Client: The target is a Tox-REase-5 domain-containing protein from Neisseria weixii: MSVADSSRDSIVPALVYNNPDSNGNHFVKFDGYEILPDGTVQLIDSKTQLPLWSETTQRSTALNLERVANAVKQNPNFKVMYEFPDETSRNDAFEFIRDSGFAKQIQTRVRE

The starting binder is an antibody Fv: VH: DVQLQESGPSLVKPSQTLSLTCSVTGDSKYSISPSWIRKFPGNRLEYMGYVTLLGNAFYNPSLKSRISITRDTSKNQYYLDLNSVTTEDTATYYCANGQLAYWGQGTLVTVSA VL: DIVLTQSPATLSVTPGNSVSLSCRASQSVESFLHWYQQKSHESPRLLIKAASKLLSGIPSRFSGSGSGTDFTLSINSVETEDFGMYFCQQSYYEPFTFGGGTKLEIK

Backbone model:
Amino acid sequence: MSVADSSRDSIVPALVYNNPDSNGNHFVKFDGYEILPDGTVQLIDSKTQLPLWSETTQRSTALNLERVANAVKQNPNFKVMYEFPDETSRNDAFEFIRDSGFAKQIQTRVRE
Amino acid sequence: DVQLQESGPSLVKPSQTLSLTCSVTGDSKYSISPSWIRKFPGNRLEYMGYVTLLGNAFYNPSLKSRISITRDTSKNQYYLDLNSVTTEDTATYYCANGQLAYWGQGTLVTVSA
Amino acid sequence: DIVLTQSPATLSVTPGNSVSLSCRASQSVESFLHWYQQKSHESPRLLIKAASKLLSGIPSRFSGSGSGTDFTLSINSVETEDFGMYFCQQSYYEPFTFGGGTKLEIK
């Protein structure tokens, strides 16, 4: 796991990545992780829905997805899974992630 | 609701560039750039590509070396250029929103000498 | 590319009878399979999104079912305005692909 501790009171997994627009280490934080059968670490972020209700939030969400996708590209031994409470919220997110160009890096599922 | 309308020439000569404009009006749940789709004689539909909200273009690999999709967000217009056309590019060209729920009326482009 | 195979290619029906149209995907597309109607000289019209979600303004005689690779569009009690072409389209894998269509015609 390419991880840095992001909180002095809790440990969360994070991906370290380089942002071409700024110097220094940057981090994307996740709620947890799981180990897949092939040994790959899948980083998990639990969401209620993606923020998509305005043009401004859609652009902000797309920029955040780009950051996560860049982190995944720089950490090829990890996978990213977004979890959603129901099929409607998951499918809305899947379509937006795909339409933003990040379907290869960011996968989605309905939370158990 | 979203309304889309295609505009451009109806006749293009082989080896030239086919250039079309999609003009978009109205409100949409997603601000994703329109997609381009074409329908050949014989009822075959082909998804051509789109440009993302962040400006990245995605193209059907069958067209990748010949297609360019660009946008002018201030005019809410989206542009399709298809280079080096042949008679096999004769089709009705549509633009549609990202969910493909709203389609323009389509414009028939004939490629003929 | 994901191949969508629609069958039958042509379906002749007497108005009032019910029909089912098939779309089969070469790989799973989960529920990201959509159904369109296209009448002569018109643009495609989205009927069913995500396998089974009927769009607003589409008559309730239309319904969709299936997931994964096998999908069905059903029309209960076909009306004369229903005649035309029907296409399925998947949006799970890029590039998006369409089926070859089913022509629904009067018997």

Where does it sit?

Consultant: In the model, the heavy chain meets the target helix bearing Gln58 to Glu66 and the stretch around Asp99, while the light chain faces target Arg90 to Arg98. Numbering is sequential along each chain. Binder residues are marked heavy or light; the rest are the target's. Every structure and binding verdict here is computed, not measured. Each round is compared with the reference, the best design so far.

Client: Does binding rise after heavy Ile32→Lys and light Glu30→Tyr?

Consultant: No, it is predicted to fall sharply, with no reliable pose. Heavy Ile32 in CDR-H1 rests against Phe96 and Asp99, and light Glu30 in CDR-L1 forms a salt bridge with Arg90. Adding a charge at the first or removing it from the second could be responsible.

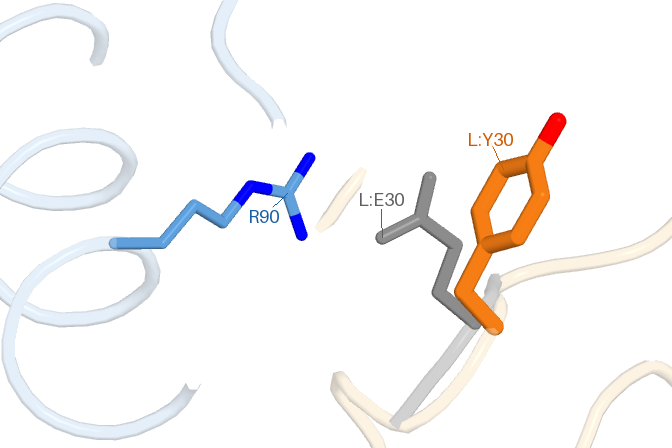
Light Glu30→Tyr near target Arg90, with old side chains gray, new ones orange and target residues blue. Throughout, dashed lines are the polar contacts of just the one model drawn; the text goes by what most predictions agree on, which may be fewer bonds.

Client: I'm worried heavy Tyr30→Ser and light Phe32→Leu might wreck binding. Should I be?

Consultant: Yes, binding is predicted to worsen. Heavy Tyr30 in CDR-H1 covers Leu52, Gln58 and Phe96; serine only grazes Gln58. Light Phe32 in CDR-L1 spans Asn91, Phe94 and Glu95; leucine keeps just Phe94. Losing either ring's surface may explain it.

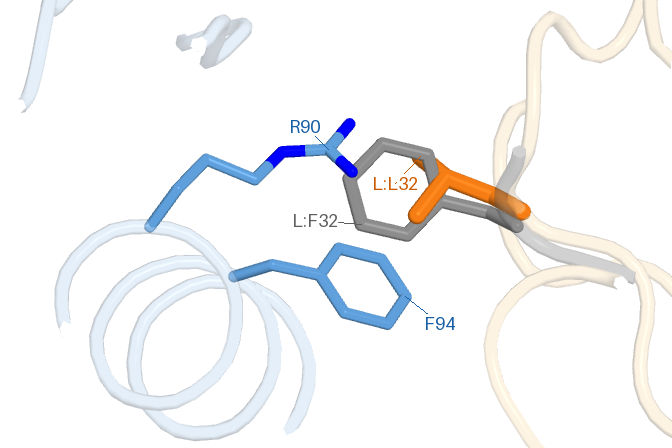
Light Phe32→Leu beside target Arg90 and Phe94.

Client: Can you tell me whether heavy Tyr50→Phe and heavy Leu53→Tyr damage the interface?

Consultant: No, predicted binding holds. In CDR-H2, heavy Phe50 lacks the hydroxyl that bonded to the backbone of Arg98 and Asp99. Heavy Tyr53 gives up leucine's contact with Gln58 but hydrogen-bonds to Arg59, perhaps compensating. The reference stays.

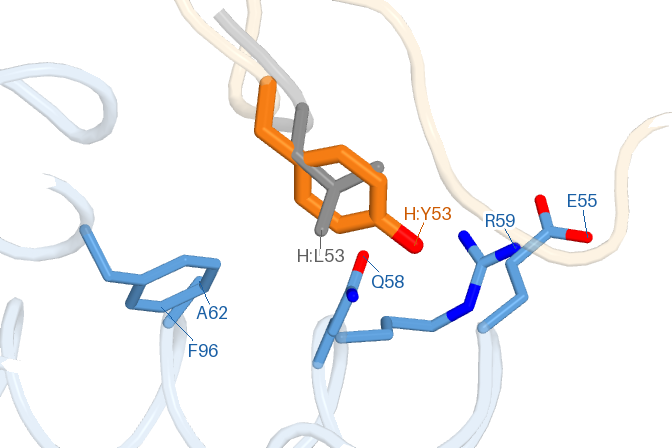
Heavy Leu53→Tyr near target Gln58 and Arg59.

Client: Is complex formation favoured or disfavoured by heavy Ile32→Leu and light Phe32→Tyr?

Consultant: Strongly disfavoured in the prediction, which finds no dependable pose. One swap moves a branch next to Phe96, and the other adds a hydroxyl near Phe94. Both look mild, and there are no new contacts to explain the result.

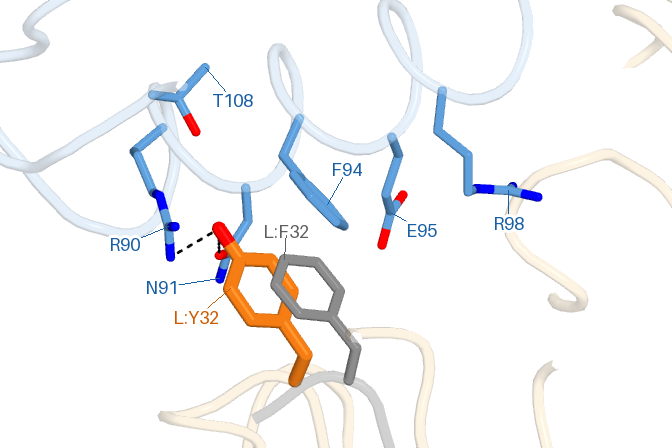
Light Phe32→Tyr among target Asn91, Phe94 and Glu95.

Client: Does the variant with light Lys49→Arg and light Ser91→Ala gain or lose affinity?

Consultant: Neither; predicted affinity is conserved. Light Lys49, in the framework, pairs with Glu95, which arginine only brushes. In CDR-L3, light Ala91 keeps serine's hydrogen bond to Arg98, since that bond uses the binder's backbone. Neither swap is kept.

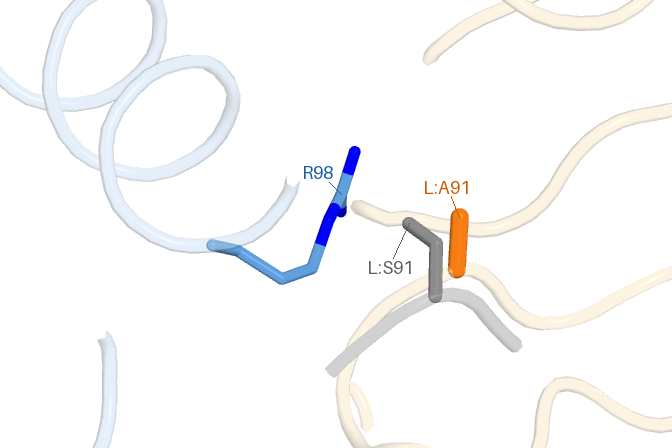
Light Ser91→Ala beside target Arg98.

Client: What consequence do heavy Tyr30→Phe and heavy Ser31→Gly have?

Consultant: Essentially none for modelled binding. Heavy Phe30 retains only Leu52. Heavy Gly31 loses the Glu55 contact and the side-chain bond to Gln58, but keeps the backbone bond. The lost contacts seem dispensable, and the reference stands.

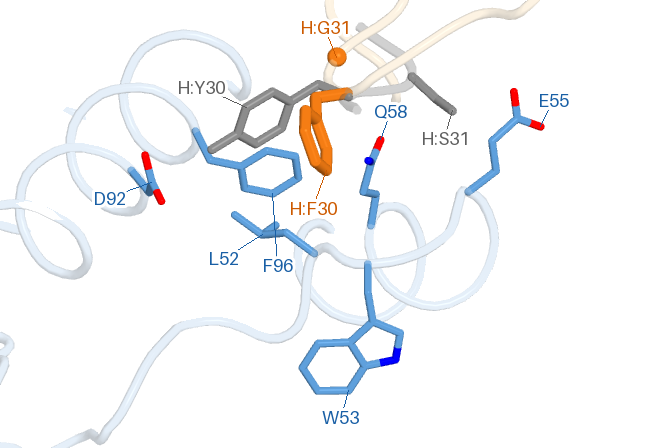
Heavy Tyr30→Phe and heavy Ser31→Gly near target Leu52, Glu55 and Gln58.

Client: Does binding rise after light Glu30→Asp and light Lys49→Leu?

Consultant: No, it is predicted to fall. The salt bridges to Arg90 and Glu95 both disappear. Aspartate keeps the charge but is probably too short, while leucine cannot pair with an acid.

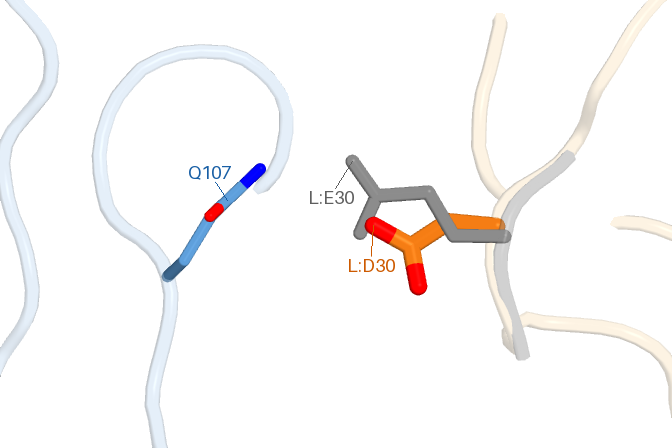
Light Glu30→Asp with target Gln107.

Client: Should I worry about heavy Leu54→Tyr and light Ser31→Tyr?

Consultant: Yes, predicted binding is far worse, with no trustworthy pose. Heavy Leu54 in CDR-H2 nestles among Arg59, Ala62, Leu63 and Glu66, where a ring may not fit. Light Ser31 in CDR-L1 only skims Asn91, but bulk there could also interfere.

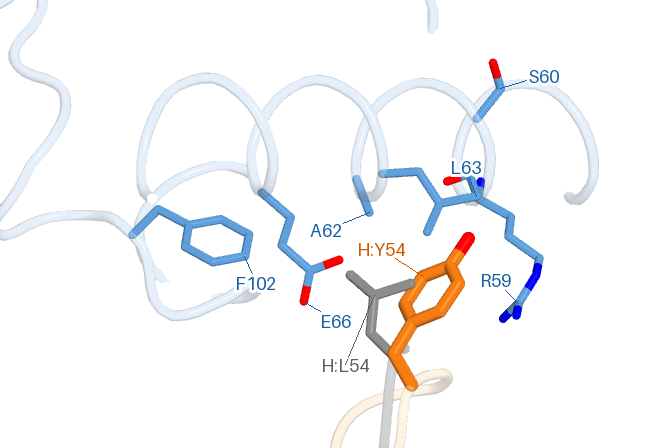
Heavy Leu54→Tyr among target Arg59, Ala62, Leu63 and Glu66.

Client: Do light Ser31→Leu and light Phe32→Ile damage the interface?

Consultant: Yes, binding likely suffers in the model. Light Leu31 finds no lasting partner, and light Ile32 scarcely reaches Phe94. The pose shifts, and heavy Lys29 and heavy Ser31 lose their backbone bonds to Gln58. Again, an aliphatic side chain seems a poor substitute for the ring.

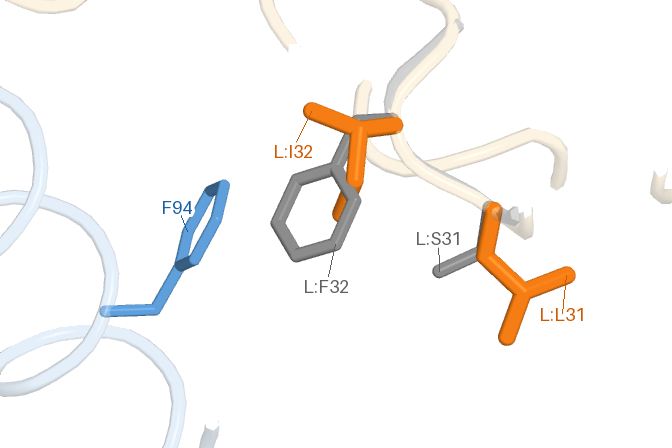
Light Ser31→Leu and light Phe32→Ile near target Phe94.

Client: Do light Glu30→Tyr and light Tyr92→Arg favour or disfavour the complex?

Consultant: They are predicted to disfavour it heavily, leaving no credible pose. The acid facing Arg90 goes, as does the CDR-L3 ring against Phe94. Adding arginine near Arg90 may also bring repulsion.

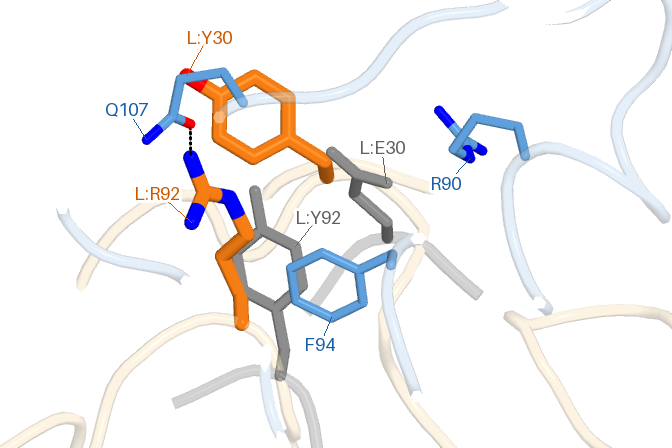
Light Glu30→Tyr and light Tyr92→Arg near target Arg90 and Phe94.

Client: Is affinity gained or lost with heavy Thr52→Asn and heavy Gln99→Arg?

Consultant: Gained, by prediction, so this becomes the reference. Heavy Thr52 in CDR-H2 simply leans on Ser100, whereas asparagine hydrogen-bonds to the backbone of Asp99 and Ser100. In CDR-H3, heavy Gln99 has no stable contact, but the longer, positive arginine pairs with Glu95. Either or both may help.

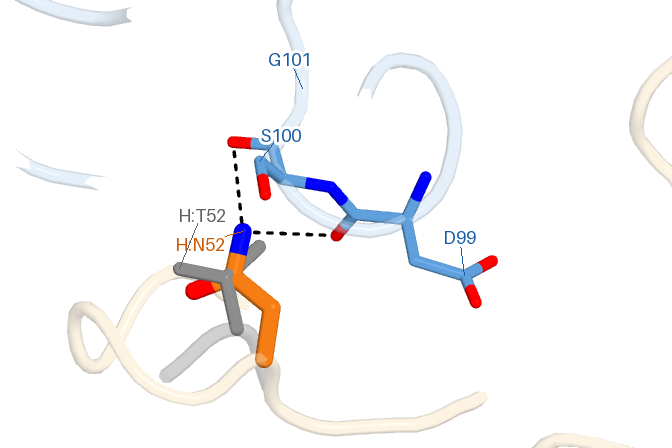
Heavy Thr52→Asn beside target Asp99, Ser100 and Gly101.

Client: What do light Phe32→Tyr and light Ser91→Gly do to binding?

Consultant: Computed binding becomes weaker. Light Tyr32 hydrogen-bonds to Arg90 and Asn91 but leaves Glu95, and light Gly91 loses the backbone bond to Arg98. Since alanine kept that bond, glycine's flexibility may be a factor.

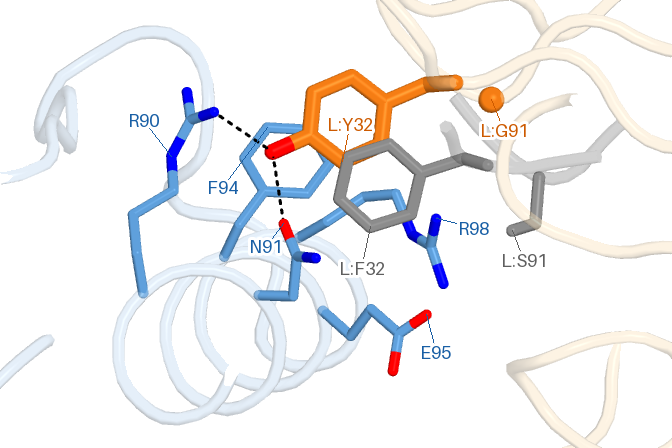
Light Phe32→Tyr and light Ser91→Gly near target Arg90, Asn91, Phe94 and Arg98.

Client: Does binding rise after heavy Asn52→Gly and heavy Arg99→Asn?

Consultant: No, the prediction has it falling. Glycine has no side chain to bond with the backbone of Asp99 and Ser100, and the short, neutral asparagine loses Glu95. This supports the pair's value without separating their contributions.

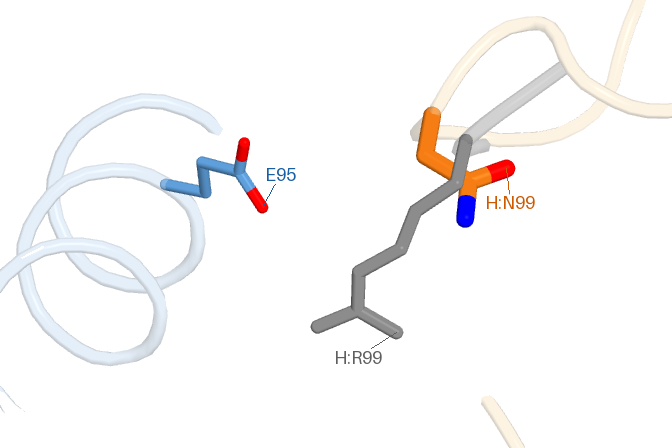
Heavy Arg99→Asn near target Glu95.

Client: Might heavy Lys29→Val and light Glu94→Asp wreck binding?

Consultant: No, they are expected to enhance it, and both enter the reference. Heavy Lys29 in CDR-H1 by now only skims Trp53 to Glu55 and Gln58, and valine makes no regular contact. Light Glu94 in CDR-L3 touches Arg98 but lies close to Asp99; the shorter aspartate may ease that repulsion. Elsewhere, heavy Tyr50 gains bonds to the backbone of Arg98 and Gly101, and heavy Asn56 bonds to Glu66, so the benefit could be indirect.

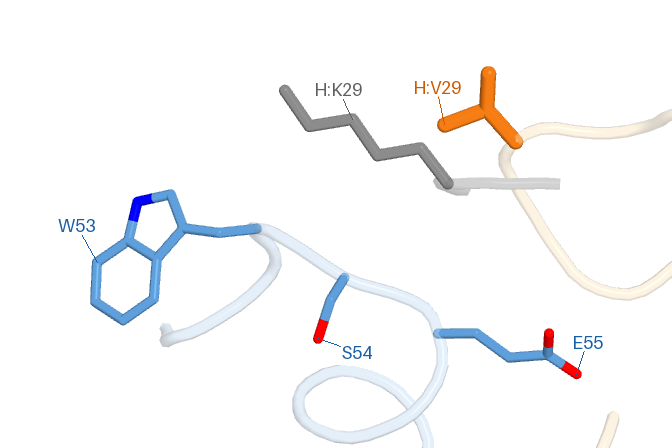
Heavy Lys29→Val near target Trp53, Ser54 and Glu55.

Client: Would heavy Tyr30→Thr and light Tyr93→Thr damage the interface?

Consultant: No, modelled binding holds. Neither tyrosine engages the target consistently in this reference. Heavy Thr30 adds a hydrogen bond to Glu55 without evident benefit, and light Thr93 in CDR-L3 stays unengaged. Neither is kept.

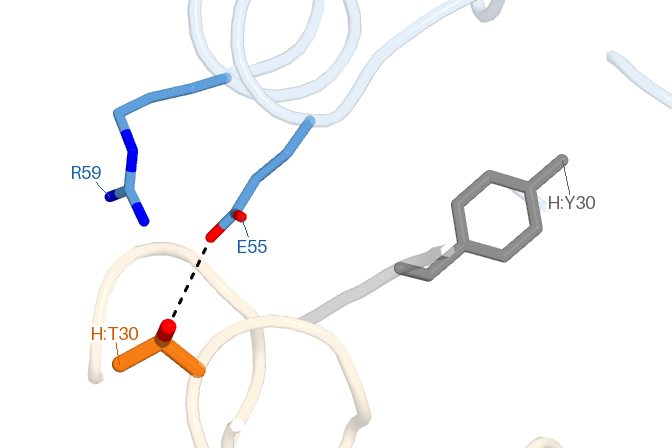
Heavy Tyr30→Thr near target Glu55 and Arg59.

Client: Is the complex favoured or disfavoured by heavy Tyr30→Gln and heavy Tyr50→Ser?

Consultant: Neither, as computed, so the reference stays. Heavy Gln30 finds no partner, and heavy Ser50 loses the Asp99 contact and the bonds to the Arg98 and Gly101 backbone. The contacts don't explain why that costs so little.

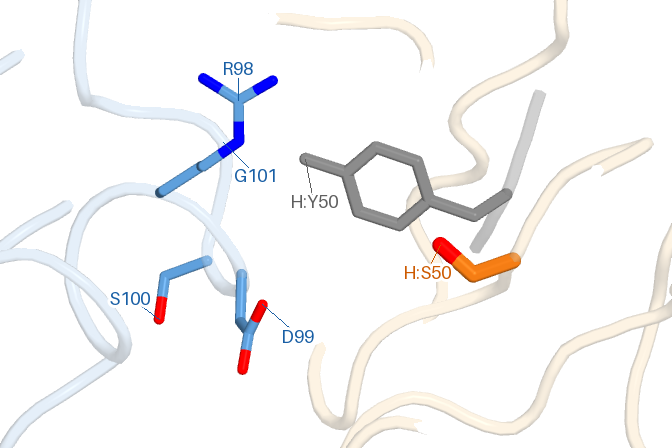
Heavy Tyr50→Ser beside target Arg98 to Gly101.

Client: Does affinity go up or down with heavy Asn56→Arg and light Phe32→Trp?

Consultant: Predicted affinity goes up, giving a new reference. In CDR-H2, heavy Arg56 turns the hydrogen bond with Glu66 into a salt bridge. Light Trp32 keeps Asn91, Phe94 and Glu95, plausibly covering them better with its larger ring. The credit cannot be divided.

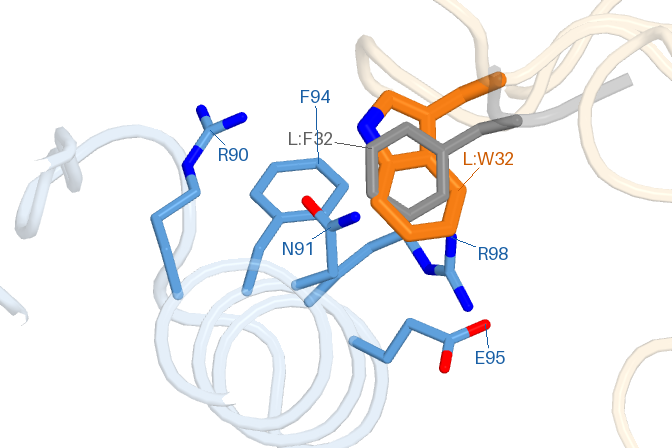
Light Phe32→Trp against target Asn91, Phe94 and Glu95.

Client: Which design is best overall?

Consultant: That one, predicted to bind far better than the start. It carries heavy Lys29→Val, Thr52→Asn, Asn56→Arg and Gln99→Arg, plus light Phe32→Trp and Glu94→Asp: VH: DVQLQESGPSLVKPSQTLSLTCSVTGDSVYSISPSWIRKFPGNRLEYMGYVNLLGRAFYNPSLKSRISITRDTSKNQYYLDLNSVTTEDTATYYCANGRLAYWGQGTLVTVSA VL: DIVLTQSPATLSVTPGNSVSLSCRASQSVESWLHWYQQKSHESPRLLIKAASKLLSGIPSRFSGSGSGTDFTLSINSVETEDFGMYFCQQSYYDPFTFGGGTKLEIK

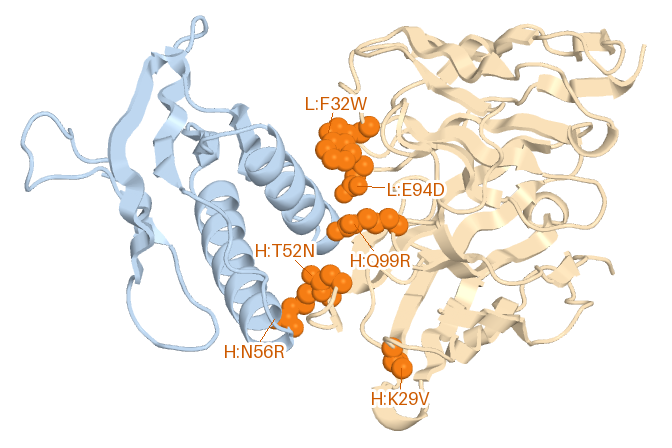
The final complex, target pale blue and binder pale orange, with changed side chains as orange spheres.

Client: What does this target want from a binder?

Consultant: The predictions favour complementary charges with enough reach: heavy Arg99 for Glu95 and Asp99, heavy Arg56 for Glu66, and light Glu30 for Arg90. They favour light Trp32 and light Tyr92 as rings against Phe94, heavy Leu54 against the Ala62 helix, heavy Asn52 bonding to the Ser100 backbone, and the backbone of light 91 holding Arg98. Heavy 30 and heavy 50 appear tolerant.

Because the swaps come in pairs, the warnings are tentative. Avoid replacing light Glu30 or heavy Ile32, putting leucine, isoleucine or tyrosine at light 32, enlarging heavy Leu54 or light Ser31, and using glycine at light 91 or heavy 52.